User: The target is a GrpE protein from Candidatus Parvarchaeota, possibly a single domain of it: MEDEDIKENKNVTDEKVENKSDENEDYKSKYLYLLAEVDNYKKSKDKEIIEYIKYSNEKIILDILKVLDDFDSVLKQGEDKKVEALYKALFSILARYGLEKMDVRGEEFSSDIAEAVATEENSEKKDKIIEEVQKGYKLNGKIIRYPKVKIGI

The starting design is a 68-residue minibinder: MEEDEELLRRLEEIRRALRELRELLEIAERVLAEDPGSARRIVKSMRRIRRNIEFVEELIEIEEEELQ

Predicted structure:
């Protein structure tokens, strides 16, 4: 009984000292773990922001295609050298970054290359693209907007 | 580490392209705004797109600083 009590008191004393030392190492280990979790969180947030930047850049390009459509509409109504020069400058920048116009007029219709939005009876151009209602574009060889076309039936 | 350097290079490429585009849109807005007429919708869209570009440029700048 006394040896057990002495051992227990020694063990409690040693345990307190060891627990204090273990507590310090536990706090250091928890601190290091927390630092790793903070680092992981920052990396995760960085990836989210980068994906948002990429998504936003793609949306900017798609919005610019609508601006190009408006240029086409204005220039179709009549000559305007100012508007034409700005259109050419804008497209020149976009082309340097990989934008290409699609020209599908007269081709066989396929859902792989166009979206059919209208039809017209035309025995000579049956199943062919008669007209582009809205131009399509590629970016770096990939279609980013399919042309909207009228096809012959 | 090398992943961070590749990412910084990509962000710089995007920022440079966006800056060039923004600068052209600024010029185009001024030129077309003098006599908007049928170009009024173009000016409005360009202004909106330029503001979006400025926001994305700012995000890139922040991310570049954090990767430093």
């Amino acid at each position: 009984m006394e040896d057990e009590d002495i051992k227990e008191n020694k063990n409690v004393t040693d345990e307190k000292v060891e627990n204090k030392s273990d507590e310090n190492e536990d706090y250091k280990s928890k601190y290091l773990y927390l630092l790793a979790e903070v680092d992981n969180y920052k990396k995760s947030k960085d990836k989210e922001i980068i994906e948002y930047i990429k998504y936003s850049n793609e949306k900017i390009i798609l919005d610019i295609l609508k601006v190009l459509d408006d240029f086409d509409s204005v220039l179709k109504q009549g000559e305007d050298k100012k508007v034409e020069a700005l259109y050419k400058a804008l497209f020149s920048i976009l082309a340097r970054y990989g934008l290409e116009k699609m020209d599908v007029r007269g081709e066989e219709f396929s859902s792989d290359i166009a979206e059919a939005v209208a039809t017209e009876e035309n025995s000579e151009k049956k199943d062919k693209i008669i007209e582009e209602v809205q131009k399509g574009y590629k970016l770096n060889g990939k279609i980013i907007r399919y042309p909207k076309v009228k096809i012959g039936i | 580490m090398e992943e961070d350097e590749e990412l910084l290079r990509r962000l710089e490429e995007i920022r440079r392209a966006l800056r060039e585009l923004r600068e052209l849109l600024e010029i185009a807005e001024r030129v077309l705004a003098e006599d908007p007429g049928s170009a009024r919708r173009i000016v409005k869209s360009m202004r909106r797109i330029r503001r979006n570009i400025e926001f994305v440029e700012e995000l890139i700048e922040i991310e570049e600083e954090e990767l430093q």

Where do they meet?

Expert: The binder's two helices lie across a helical surface of the target. The first reaches target L86, L90, I93 and Y97, while the second follows I53, I60, I64, V67 and F71, with acidic D46, D63 and D70 alongside. Every structure and binding effect here comes from a computer prediction, not a measurement.

User: What comes of the swaps V31A and E34D in the binder's first helix?

Expert: The variant is a far poorer predicted binder than the start. V31 rests against target K82 and L86, whereas alanine keeps only a backbone hydrogen bond to K82. Position 34 has no lasting contact either way, so lost nonpolar contact is the likelier cause.

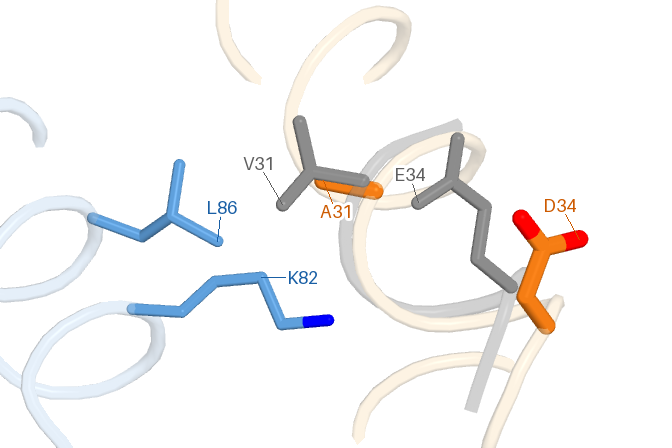
V31A and E34D near target K82 and L86, with old side chains gray, new ones orange and target residues blue. The close-ups each come from a single predicted structure, whose polar contacts are dashed; only those that persist from model to model count as bonds in the text.

User: And R48F with N52A, in the second helix?

Expert: This is also a much poorer predicted binder, with no reliable placement on the target. R48 forms a salt bridge with target D63, and N52 grazes I60 and D63. Removing both polar groups may leave that acid without a partner.

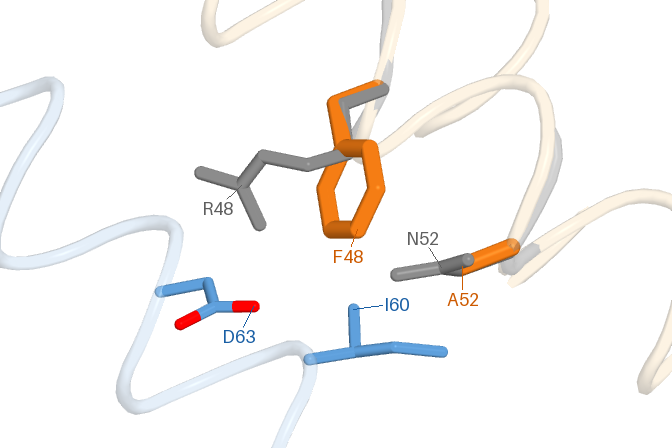
R48F and N52A overlaid on the earlier design's pose, with target I60 and D63.

User: How about A28D and R41N, one in each helix?

Expert: They make a far poorer predicted binder whose position is uncertain. A28 sits against target L86, a nonpolar setting where aspartate is probably costly. Asparagine also cannot reproduce R41's salt bridge to target D70, so either swap could be responsible.

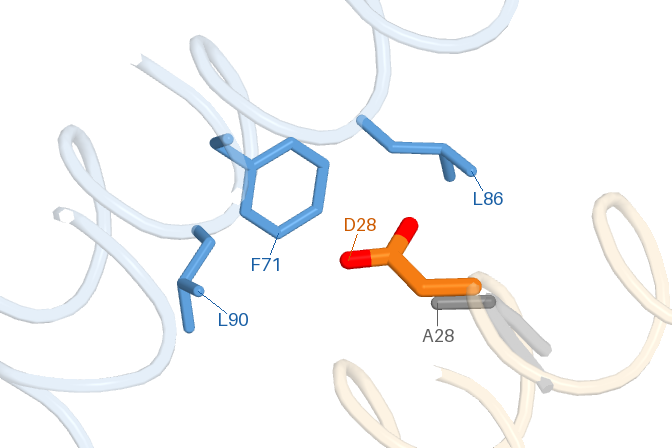
A28D overlaid on the earlier design's pose, with target F71, L86 and L90.

User: What do A17G and N52K do?

Expert: They give a better predicted binder, which becomes the running best. Where N52 only grazes the target, lysine lays its carbon chain along I60 and pairs its charge with D63. In the first helix, glycine gives up most of A17's contact with target Y97, and binder I14 gains target I53 and N57. Lysine looks the likelier contributor, though the swaps come together.

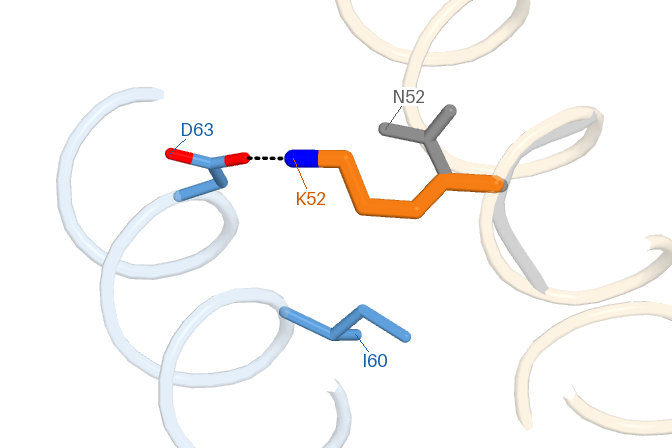
N52K beside target I60 and D63.

User: From there, what about I49F and K52N?

Expert: The result is a much poorer predicted binder than the running best. Binder I49 fits against target D63 and I64. Phenylalanine reaches I60 and V67 too, but the pose shifts and binder L7 and L11 lose target I50 and I53. Asparagine reduces the D63 salt bridge to a hydrogen bond. Both the extra bulk and the lost charge may hurt.

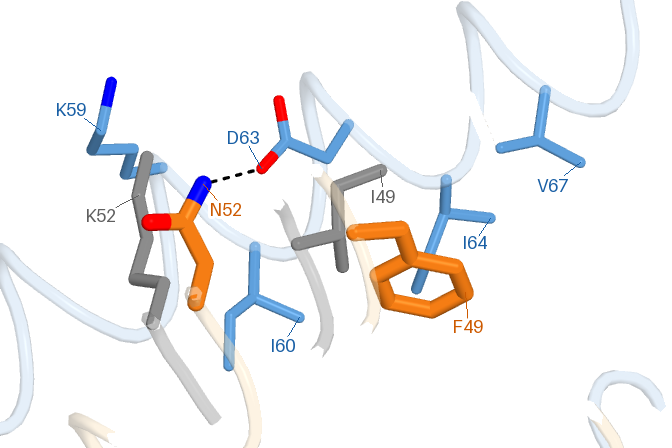
I49F and K52N among target K59, I60, D63, I64 and V67.

User: And I42Y with K52M?

Expert: That pair yields a far poorer predicted binder, with no trustworthy pose. Binder I42, early in the second helix, lies against target D70 and F71, where tyrosine may be too large. Methionine resembles lysine's carbon chain but lacks the charge that pairs with target D63.

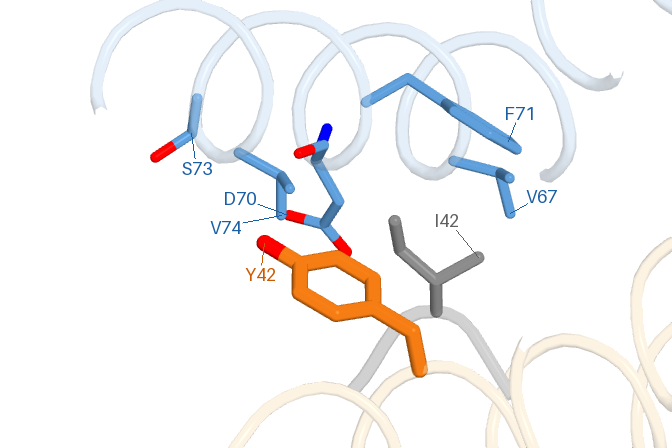
I42Y overlaid on the earlier design's pose, with target V67, D70, F71, S73 and V74.

User: How do R48H and L59F fare?

Expert: The variant is a poorer predicted binder. Histidine loses R48's salt bridge to target D63. Late in the second helix, phenylalanine keeps L59's contacts with target Y52 and I53 and adds I49, yet binder L11 and I14 lose target I53 and N57, respectively. The ring may be nudging the first helix aside.

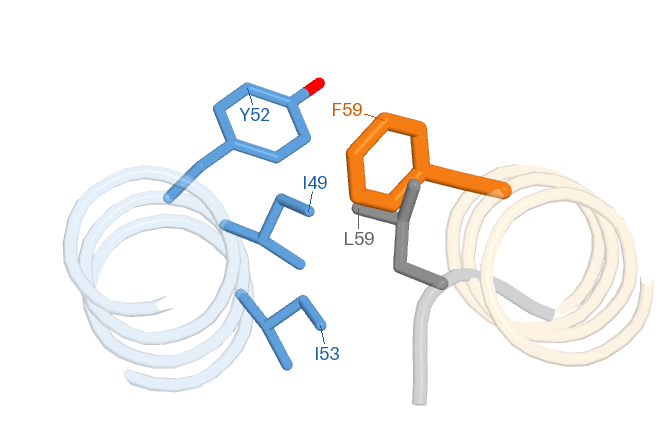
L59F beside target I49, Y52 and I53.

User: What happens with L24F and S45K?

Expert: A better predicted binder results, and it becomes the running best, keeping G17 and K52. In the first helix, phenylalanine retains L24's contacts with target A89, L90 and I93 and extends to F71 and L86, apparently filling a nonpolar hollow. In the second, S45 only brushes target V67 and D70, while lysine lies along V67 and forms a salt bridge with D70. Both suit their surroundings, and the credit cannot be divided.

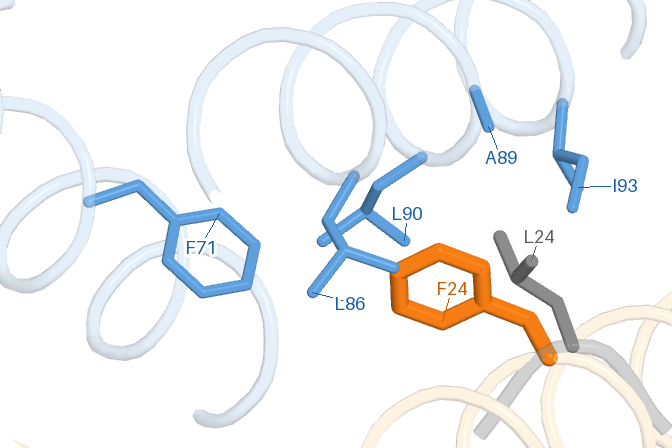
L24F among target F71, L86, A89, L90 and I93.

User: What about L59I and E63R, toward the binder's end?

Expert: Predicted binding is about the same, so the running best stays. Isoleucine meets target Y52 and I53 just as leucine does. Arginine replaces E63's like-charge approach to target D46 with a salt bridge, which may count for little at the edge of the site.

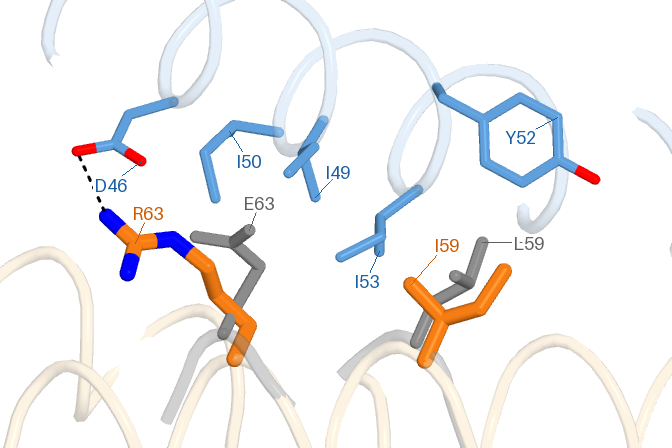
E63R and L59I with target D46, I49, I50, Y52 and I53.

User: And E63K with E66D?

Expert: This is neither a better nor a poorer predicted binder. Lysine also forms a salt bridge with target D46, while position 66 remains an acid near that same residue. Again, complementing D46 brings no evident gain.

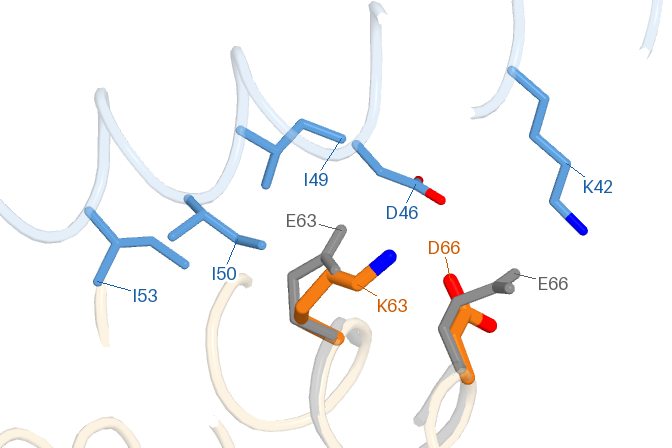
E63K and E66D with target K42, D46, I49, I50 and I53.

User: What do E34G and I62A change?

Expert: They leave predicted binding much as it is. In the running best, E34 forms a salt bridge with target K82. Glycine removes it, suggesting it is dispensable. Position 62, in the second helix, has no stable target contact with either side chain.

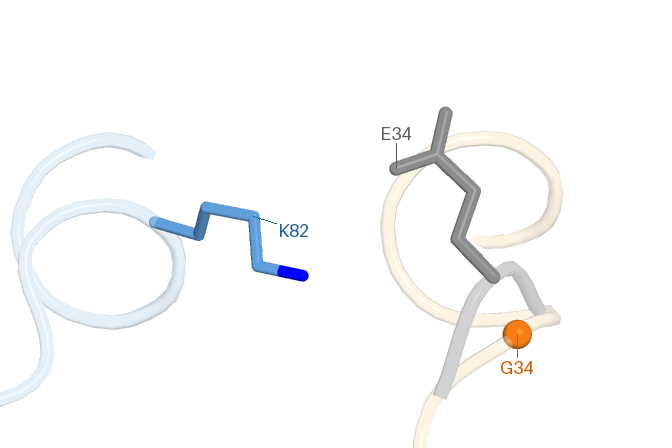
E34G near target K82.

User: How about M46S and I53L, both in the second helix?

Expert: Together they make a far poorer predicted binder. M46 covers target V67 and F71, which small, polar serine fails to do. Leucine at binder position 53 still meets target I60, but binder L11 and I14 lose contacts. Uncovering the nonpolar patch is the more plausible cause, though leucine's different shape may contribute.

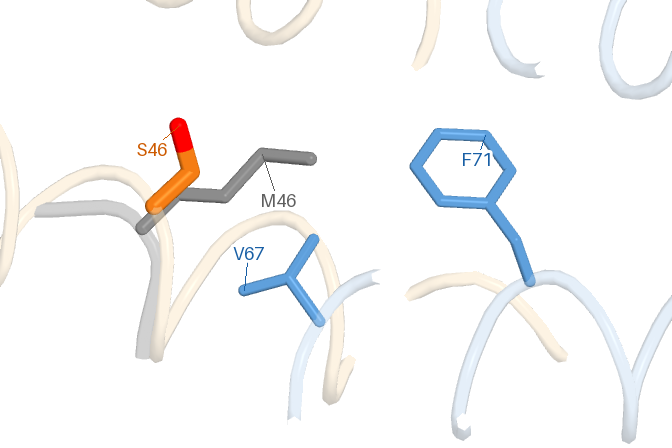
M46S beside target V67 and F71.

User: And E20S with F55Y?

Expert: It is a comparable predicted binder. In the first helix, E20 forms a salt bridge with target R96 and a hydrogen bond with Y97, while serine merely skims them, so those bonds seem optional. In the second, tyrosine preserves F55's contact with target Y52.

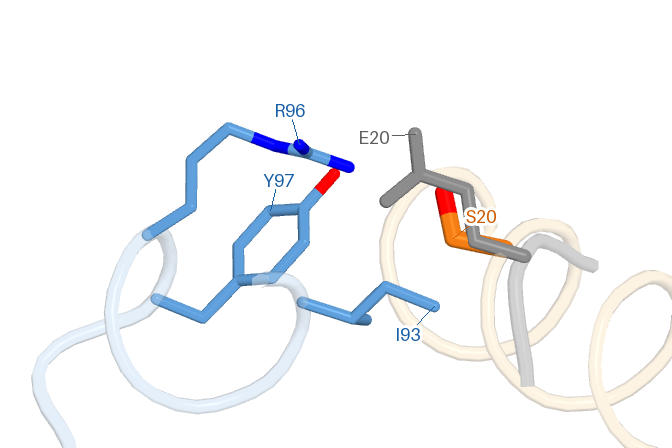
E20S near target I93, R96 and Y97.

User: What follows from F24L and L32Q?

Expert: They produce a much poorer predicted binder that cannot be placed with confidence. The first swap removes the ring spanning target F71, L86, A89, L90 and I93, and the second puts a polar amide where L32 meets L86. Earlier designs dock with L24, so glutamine probably adds to the damage.

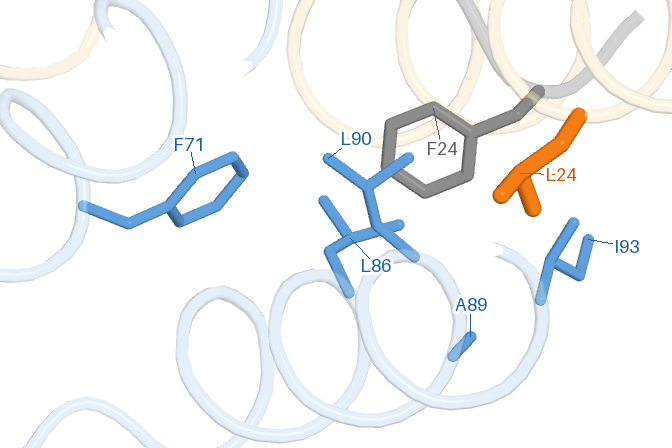
F24L overlaid on the earlier design's pose, with target F71, L86, A89, L90 and I93.

User: What about L25N and E66D?

Expert: The variant is roughly level as a predicted binder. Asparagine loses L25's contact with target I64, but nearby binder L21 takes it up, perhaps compensating. D66 remains close to target D46, like the glutamate it replaces.

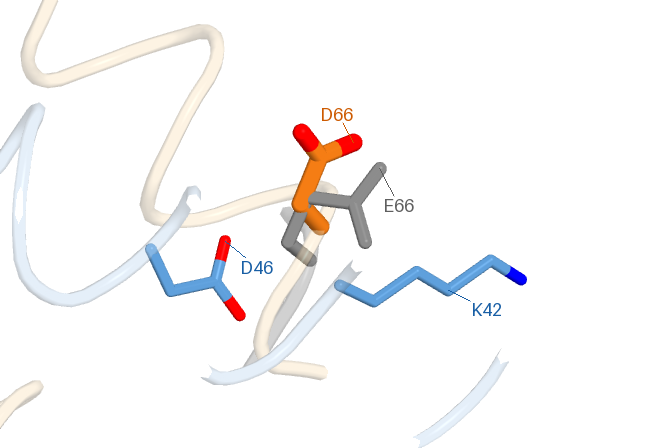
E66D near target K42 and D46.

User: And G17E with I49F?

Expert: Here the variant is a far poorer predicted binder. Glutamate presses against target Y97, which glycine hardly reaches. Phenylalanine adds target V67 to D63 and I64, while binder F24 loses target F71 and binder L25 loses I64. Both variants with F49 fare badly, suggesting crowding, although neither isolates that swap.

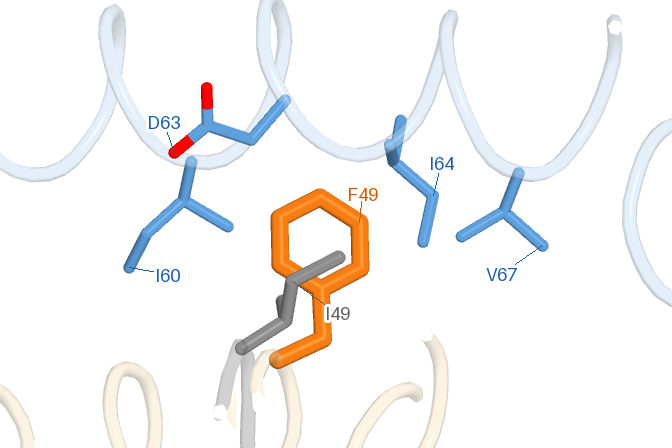
I49F among target I60, D63, I64 and V67.

User: How do E20D and I42L compare?

Expert: Predicted binding is essentially unchanged. The shorter aspartate keeps the bonds to target R96 and Y97. Leucine stays against target D70 and also touches F71, consistent with position 42 accepting a medium-sized aliphatic side chain.

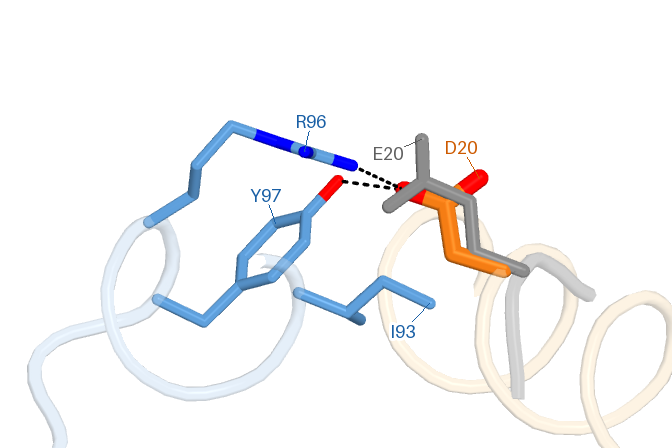
E20D near target I93, R96 and Y97.

User: And K45R with E63M?

Expert: The two give a similar predicted binder. Arginine preserves the contact with target V67 and the salt bridge to D70, but approaches positively charged K66. Methionine removes an acid from beside target D46 and adds contact with I50, without a net benefit.

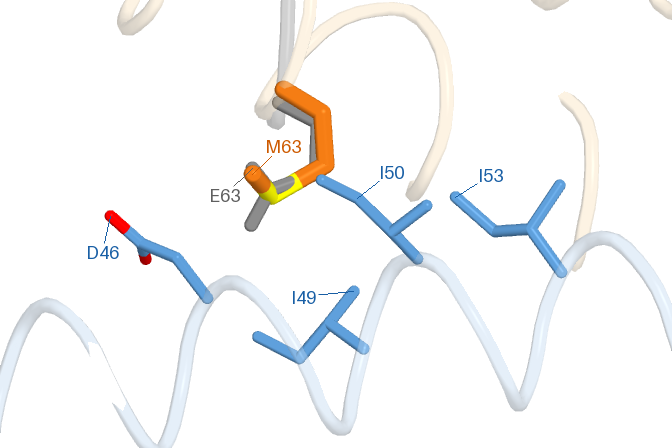
E63M with target D46, I49, I50 and I53.

User: Which design is best overall?

Expert: The one carrying A17G, N52K, L24F and S45K is a far better predicted binder than the start, with a confidently modelled interface: MEEDEELLRRLEEIRRGLRELREFLEIAERVLAEDPGSARRIVKKMRRIRRKIEFVEELIEIEEEELQ

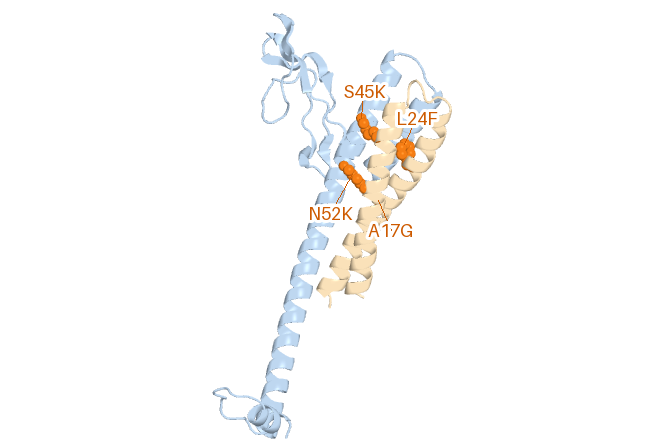
The whole final complex, with the target pale blue, the binder pale orange and side chains that differ from the start as orange spheres.

User: So what does this target want from a binder?

Expert: The predictions favor a closely fitted nonpolar core flanked by positive charges, though paired swaps make each position's role an inference. In the binder's first helix, that means aromatic F24 in the hollow around target F71 and L90, with small A28 and nonpolar V31 and L32 toward target K82 and L86. In the second, it means M46 over target V67 and F71, and medium-sized aliphatic residues at 42, 49, 53 and 59.

Long, positive side chains appear to suit the acids beside this core: lysine or arginine at binder position 45 for target D70, and K52, with R48 retained, near target D63. The binder's charges at 20, 34 and 63 seem to matter little.

The predictions disfavor variants that put aromatic rings at binder positions 42, 49 or 59, polar residues at 28, 32 or 46, or alanine at 31, as well as those that strip positive charge from around target D63.